The binder, a nanobody, covers a mixed surface of loops and helices on a glutaredoxin domain-containing protein from Ardenticatenales. This surface offers aromatic and aliphatic side chains, charged groups and exposed backbone. All structures and outcomes here come from computed assessments of the interface, not from measurements.

Target sequence: MNLFQRKRQRPFIYPTERRDIELVMYARTFGCWDQARAEAWLREHSIPYRVVDISREPGAAERLLHWVGYLSVPTFIIARPGEDEPIAPPEPLNGRRPRGLHRGTLITEPSNEQLLAFLLDHKLVAIADNELAV

Starting binder sequence: QVQLVESGGGLVQAGGSLRLSCAASGSISSFYEMGWYRQAPGKQRELVAVILDNGNKVYADSVEGRSTISSDNAKNTVYLQLSSLKPEDTAVYYCNALRPSPLNPYQEEEYWGQGTQVTVSS

This is the structural model for those sequences.
Amino acid sequence: MNLFQRKRQRPFIYPTERRDIELVMYARTFGCWDQARAEAWLREHSIPYRVVDISREPGAAERLLHWVGYLSVPTFIIARPGEDEPIAPPEPLNGRRPRGLHRGTLITEPSNEQLLAFLLDHKLVAIADNELAV
Amino acid sequence: QVQLVESGGGLVQAGGSLRLSCAASGSISSFYEMGWYRQAPGKQRELVAVILDNGNKVYADSVEGRSTISSDNAKNTVYLQLSSLKPEDTAVYYCNALRPSPLNPYQEEEYWGQGTQVTVSS
């Protein structure tokens, strides 16, 4: 057993085996900083996701505009496998700004911390440490 | 660097039509999104219509069926035809364009025009 506490001091994020839902990222071909940062983070943690490019996929930009009011990327949804719409309607904005807001099945332009919280809520990821997660 | 200049705004009767133009000082083929936003007094700026780099045209629900966006790449100009105008369409209309920075593709260059006033009288 390694007593240097690397696992205890540095919990890691890993994808679960949940497959009845899918993480879908609405994106641009030439993404901005928010998109590049989120993609790098997802890949670093081996979190599976599917890309819907709003410039290439028919109807994608219109759906994004309908949900968010802007063509803001990245926007993540929780969908059934292979589907490009959320499994349930996103919670309404109610005058709130969309950036970083957890809307149940949708989140727009999240920080990595906000994206982590969103994925934990949907059980698409888990966190492990030496003490077992609470 | 790139300048966007709107024209074609003005006062119009409800039910009328206007054609807005946005002339760019450089090639519009470099933009992956170009189009129009509007802002009425006391309201948030909202998307009206945009052309994406695949040629796809996206319209806000509030103008669907009453507007047509088009481009002329040879003239570096994007147009917005507004018809069946309502008093609710009264706003400053802004041209907007987005492209990746040539030096850093993760850095977005965003350009705005100065705006053109559209006023729809009842």

Numbering runs sequentially along each chain and follows no antibody scheme. At the start, the binder's CDR1 lies against target R28 and F30, CDR2 against S55, A61 and E62, and CDR3 against F30, W33 and A36, while its framework meets L65, Y70 and L71. Each trial modifies the best design so far, called the reference, and is compared with it.

## Trial 1: L98I

L98I in CDR3 is disfavored by the calculation. Binder L98 only grazes target R28, and the variant cannot be placed reliably on the target. So light a contact does not explain the preference for leucine.

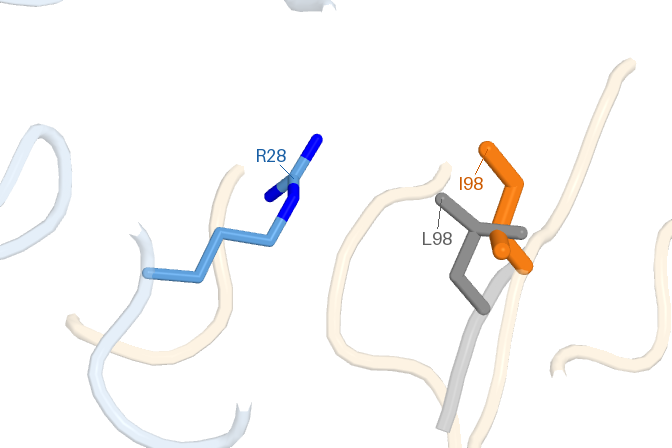
L98I beside target R28, with the old side chain in gray, the new one in orange and the target in blue. Throughout, dashed lines are the polar contacts of just the one model drawn; the text counts only contacts that most of the models share.

## Trial 2: D53Q+K57M+P100S

D53Q+K57M+P100S gives a predicted loss. In the reference, binder D53 hydrogen-bonds to target S55, K57 brushes target E62, and P100 rests on target F30. The variant has no dependable binding geometry, and the loss cannot be assigned to any one substitution.

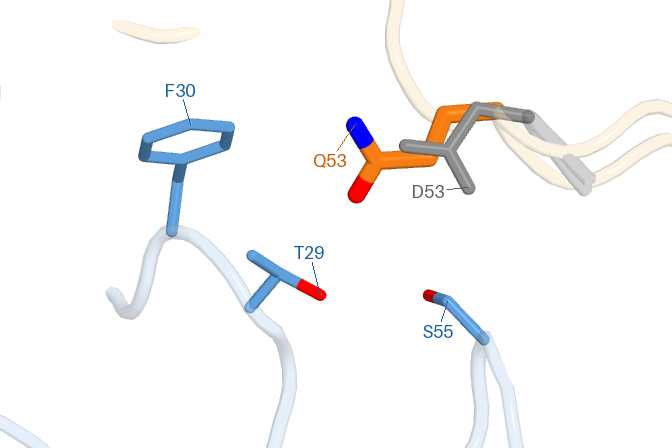
D53Q with target T29, F30 and S55.

## Trial 3: V50A

With V50A in CDR2, predicted affinity is lower. Binder V50 just reaches target L71, so the shorter alanine may leave a gap beside this hydrophobic residue, although the variant's placement is too uncertain to confirm it.

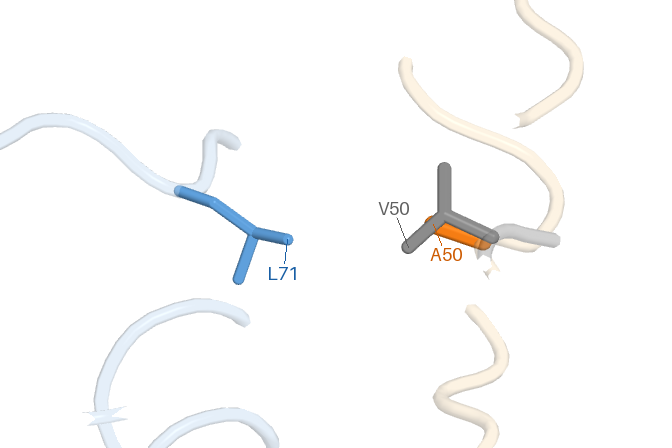
V50A next to target L71.

## Trial 4: N56K

N56K in CDR2 yields a predicted gain and enters the reference. The asparagine makes only marginal contact with target E62, whereas the longer, positively charged lysine forms a salt bridge with it. This pairing appears to outweigh the packing lost between binder V58 and the same glutamate.

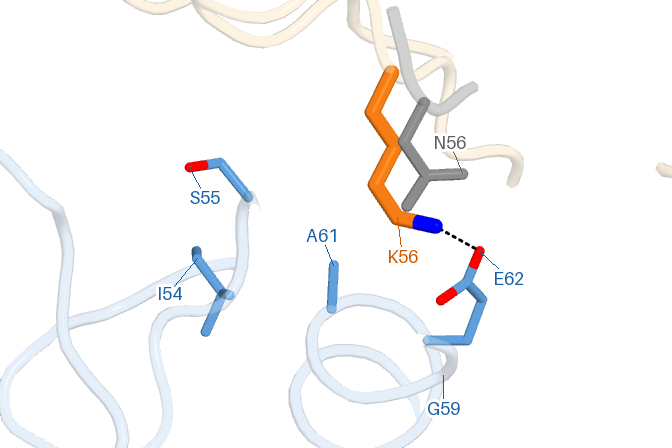
N56K among target I54, S55, G59, A61 and E62.

## Trial 5: K56E

K56E is strongly disfavored by the calculation. It replaces the salt-bridge partner of target E62 with a like charge, and no reliable complex emerges. Repulsion is the likely cause, consistent with lysine also outperforming neutral asparagine here.

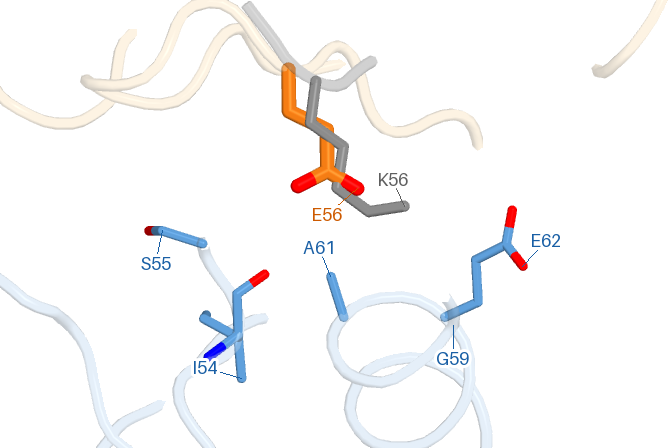
K56E among target I54, S55, G59, A61 and E62.

## Trial 6: D53S+K57T+L103P

Predicted affinity is lower for D53S+K57T+L103P. Serine at binder position 53 gives up the hydrogen bond to target S55. Position 57 still skims target E62, and position 103 has no lasting contact before or after. The missing bond is a plausible cause, though D53S is not tested alone.

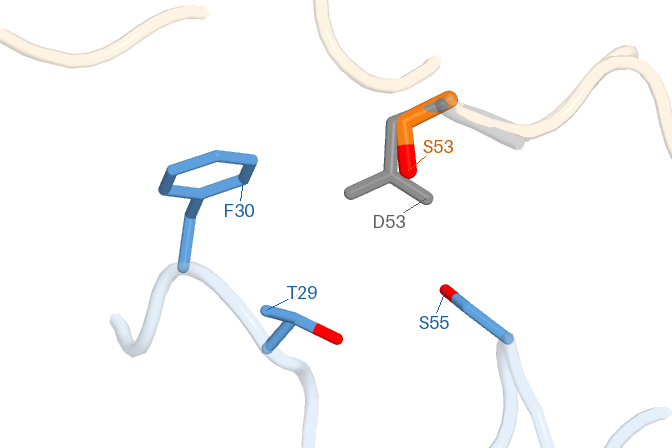
D53S with target T29, F30 and S55.

## Trial 7: D53S+L98Y+Y106L

D53S+L98Y+Y106L produces a large predicted loss. Binder S53 again lacks the bond to target S55, and Y98 loses the leucine's faint contact with target R28. Binder L106 keeps the backbone-to-backbone hydrogen bond with target W33 but not the tyrosine's packing against A36. Their separate contributions are unresolved.

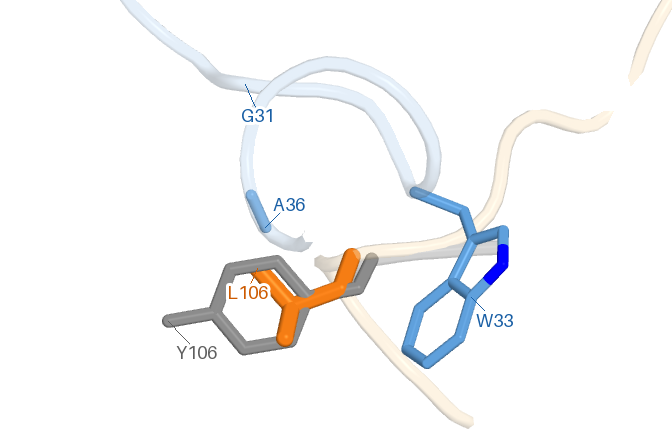
Y106L with target G31, W33 and A36.

## Trial 8: Y32L

The calculation disfavors Y32L in CDR1. The tyrosine lies against target R28 and F30, which the leucine scarcely reaches. A broad ring probably fits the flat guanidinium and phenyl groups better than a branched aliphatic side chain does.

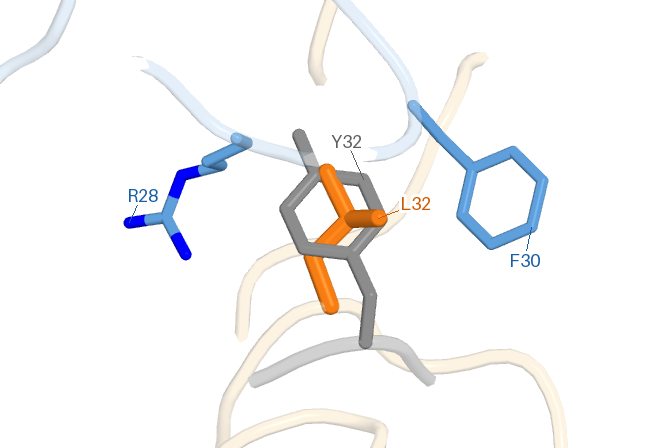
Y32L beside target R28 and F30.

## Trial 9: Y32F

Y32F leaves predicted affinity essentially unchanged, and the reference retains tyrosine. Phenylalanine preserves the packing against target R28 and F30. Together with Y32L, this suggests that the ring matters and the hydroxyl adds little in this design.

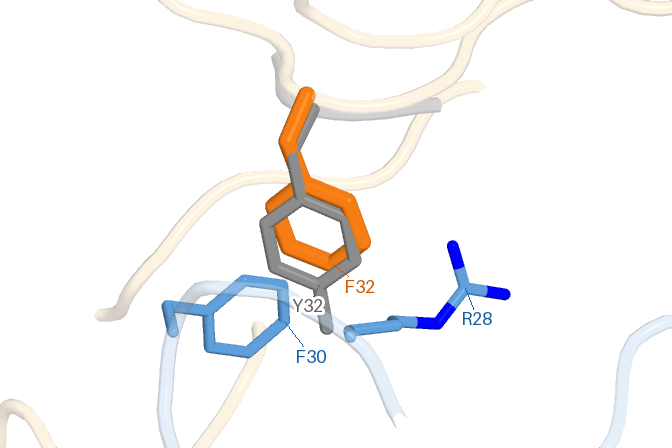
Y32F beside target R28 and F30.

## Trial 10: L52F+P102G+Y106G

L52F+P102G+Y106G is favored by the calculation, and all three substitutions are carried forward. Where binder L52 meets target S55, the larger F52 also covers I54 and A61. Binder position 102 still makes no persistent contact, and G106 keeps the backbone bond with target W33, which needs no side chain.

Elsewhere, binder Y32 and K56 gain hydrogen bonds to the backbone of target F30 and E57, respectively, and binder V50 settles against target L71. Binder N54 loses its packing against target S55. Broader nonpolar coverage by F52 may contribute to the gain, but so may the glycines, by changing the flexibility of CDR3.

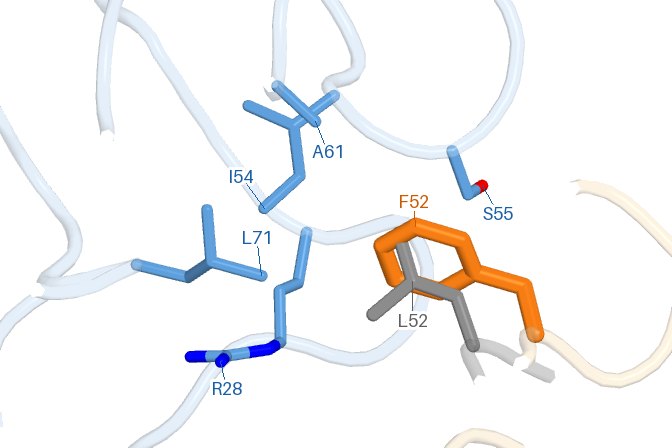
L52F with target R28, I54, S55, A61 and L71.

## Trial 11: F52N+N54L+V58W

Predicted affinity is far lower with F52N+N54L+V58W. These CDR2 substitutions remove the ring covering target I54, S55 and A61, replace the asparagine bonded to the S55 backbone, and add bulk where valine fits against target A61 and E62. Any of them could be responsible, and the variant has no trustworthy pose to distinguish them.

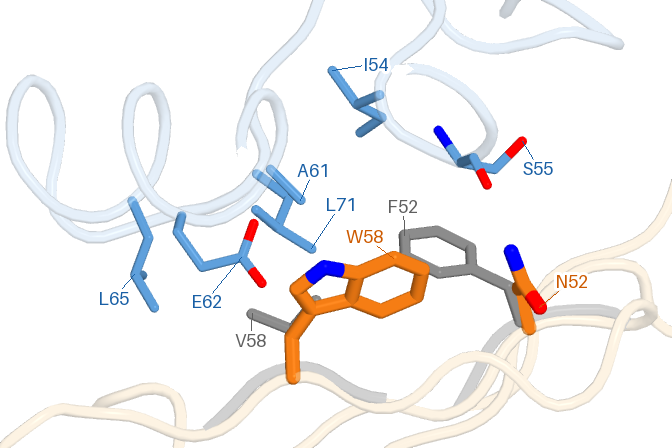
V58W and F52N overlaid on the reference pose, with target I54, S55, A61, E62, L65 and L71.

## Trial 12: V58D

A large predicted loss follows V58D. In the reference model, binder V58 sits against target A61 and E62. The variant's position is uncertain, but aspartate would plausibly be costly to bury against an alanine and close to another carboxylate.

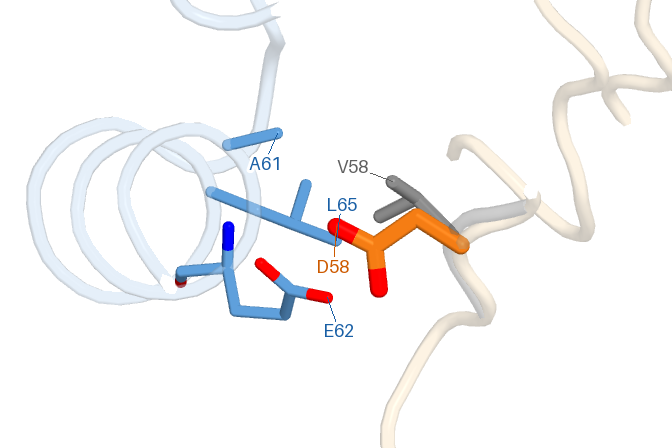
V58D overlaid on the reference pose, with target A61, E62 and L65.

## Trial 13: Y32F

Y32F, now made alongside F52, G102 and G106, gives a predicted gain and joins the reference. The tyrosine's hydrogen bond to the target F30 backbone disappears, but the ring's packing extends from target R28 and F30 to T29 and S55. Binder E108 also gains contact with target F30 and a hydrogen bond to the W33 backbone.

The same substitution is neutral in trial 9, so its value depends on the surrounding sequence. Removing the hydroxyl may let the ring seat more closely in the altered interface.

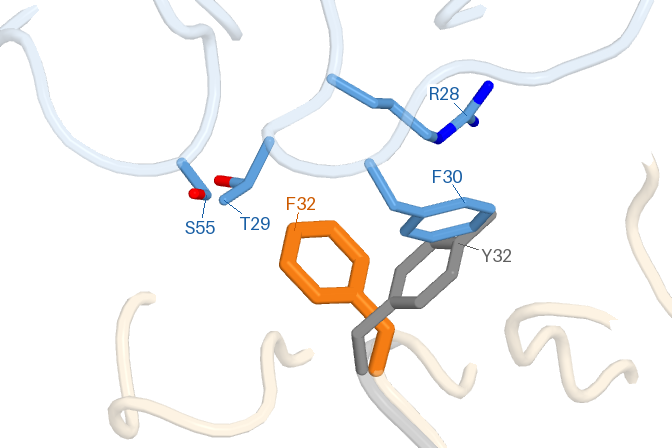
Y32F with target R28, T29, F30 and S55.

## Trial 14: V58S

The calculation strongly disfavors V58S. Serine trades the valine's packing against target A61 for a hydrogen bond to E62. Binder F32 also loses its packing with target T29 and S55, and binder K56 its bond to the target E57 backbone. The new polar contact apparently cannot replace a nonpolar fit that helps position the wider interface.

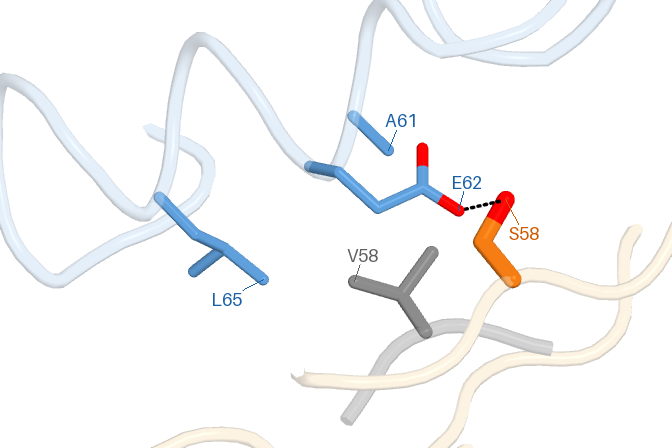
V58S with target A61, E62 and L65.

## Trial 15: F52Y+R99Y+P100D

F52Y+R99Y+P100D brings a large predicted loss. In the reference, binder F52 covers target I54 and S55, while P100 rests on target F30 and R99 lightly touches it. No reliable pose is found for the variant. A charge beside F30 or a hydroxyl near I54 could be unfavorable, but no substitution is isolated.

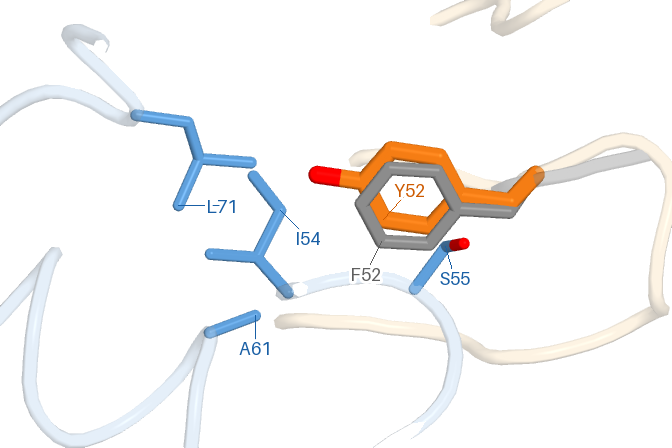
F52Y overlaid on the reference pose, with target I54, S55, A61 and L71.

## Final design and target preferences

The best design is that of trial 13, carrying Y32F+L52F+N56K+P102G+Y106G. Its predicted affinity is far higher than that of the starting binder, and its interface is modelled with confidence.

Final binder sequence: QVQLVESGGGLVQAGGSLRLSCAASGSISSFFEMGWYRQAPGKQRELVAVIFDNGKKVYADSVEGRSTISSDNAKNTVYLQLSSLKPEDTAVYYCNALRPSGLNPGQEEEYWGQGTQVTVSS

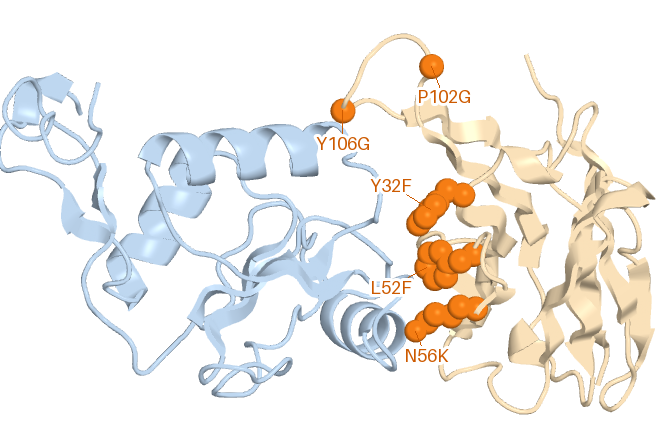
The whole final complex, with the target in pale blue, the binder in pale orange and side chains that differ from the start as orange spheres.

Around target R28 and F30, the predictions favor an aromatic ring at binder position 32, preferably phenylalanine in the final context. Binder L98 and P100 add packing there, and E33, which is never varied, forms a salt bridge with target R28. Target W33 is held through its backbone by binder E108 and the backbone of position 106, where glycine suffices.

In CDR2, the predictions favor a positive side chain at position 56 opposite target E62, and compact hydrophobic valines at 50 and 58 against target L71 and A61. Phenylalanine at 52 and the polar D53 and N54 near target S55 are also preferred, though only on evidence from combined substitutions. The unvaried framework residues R45 and L47 complete the interface at target L65, Y70 and L71.

The predictions argue against a negative charge at binder position 56 or 58, serine at 58 even with its hydrogen bond, a shortened side chain at 50, isoleucine at 98, and loss of the ring at 32.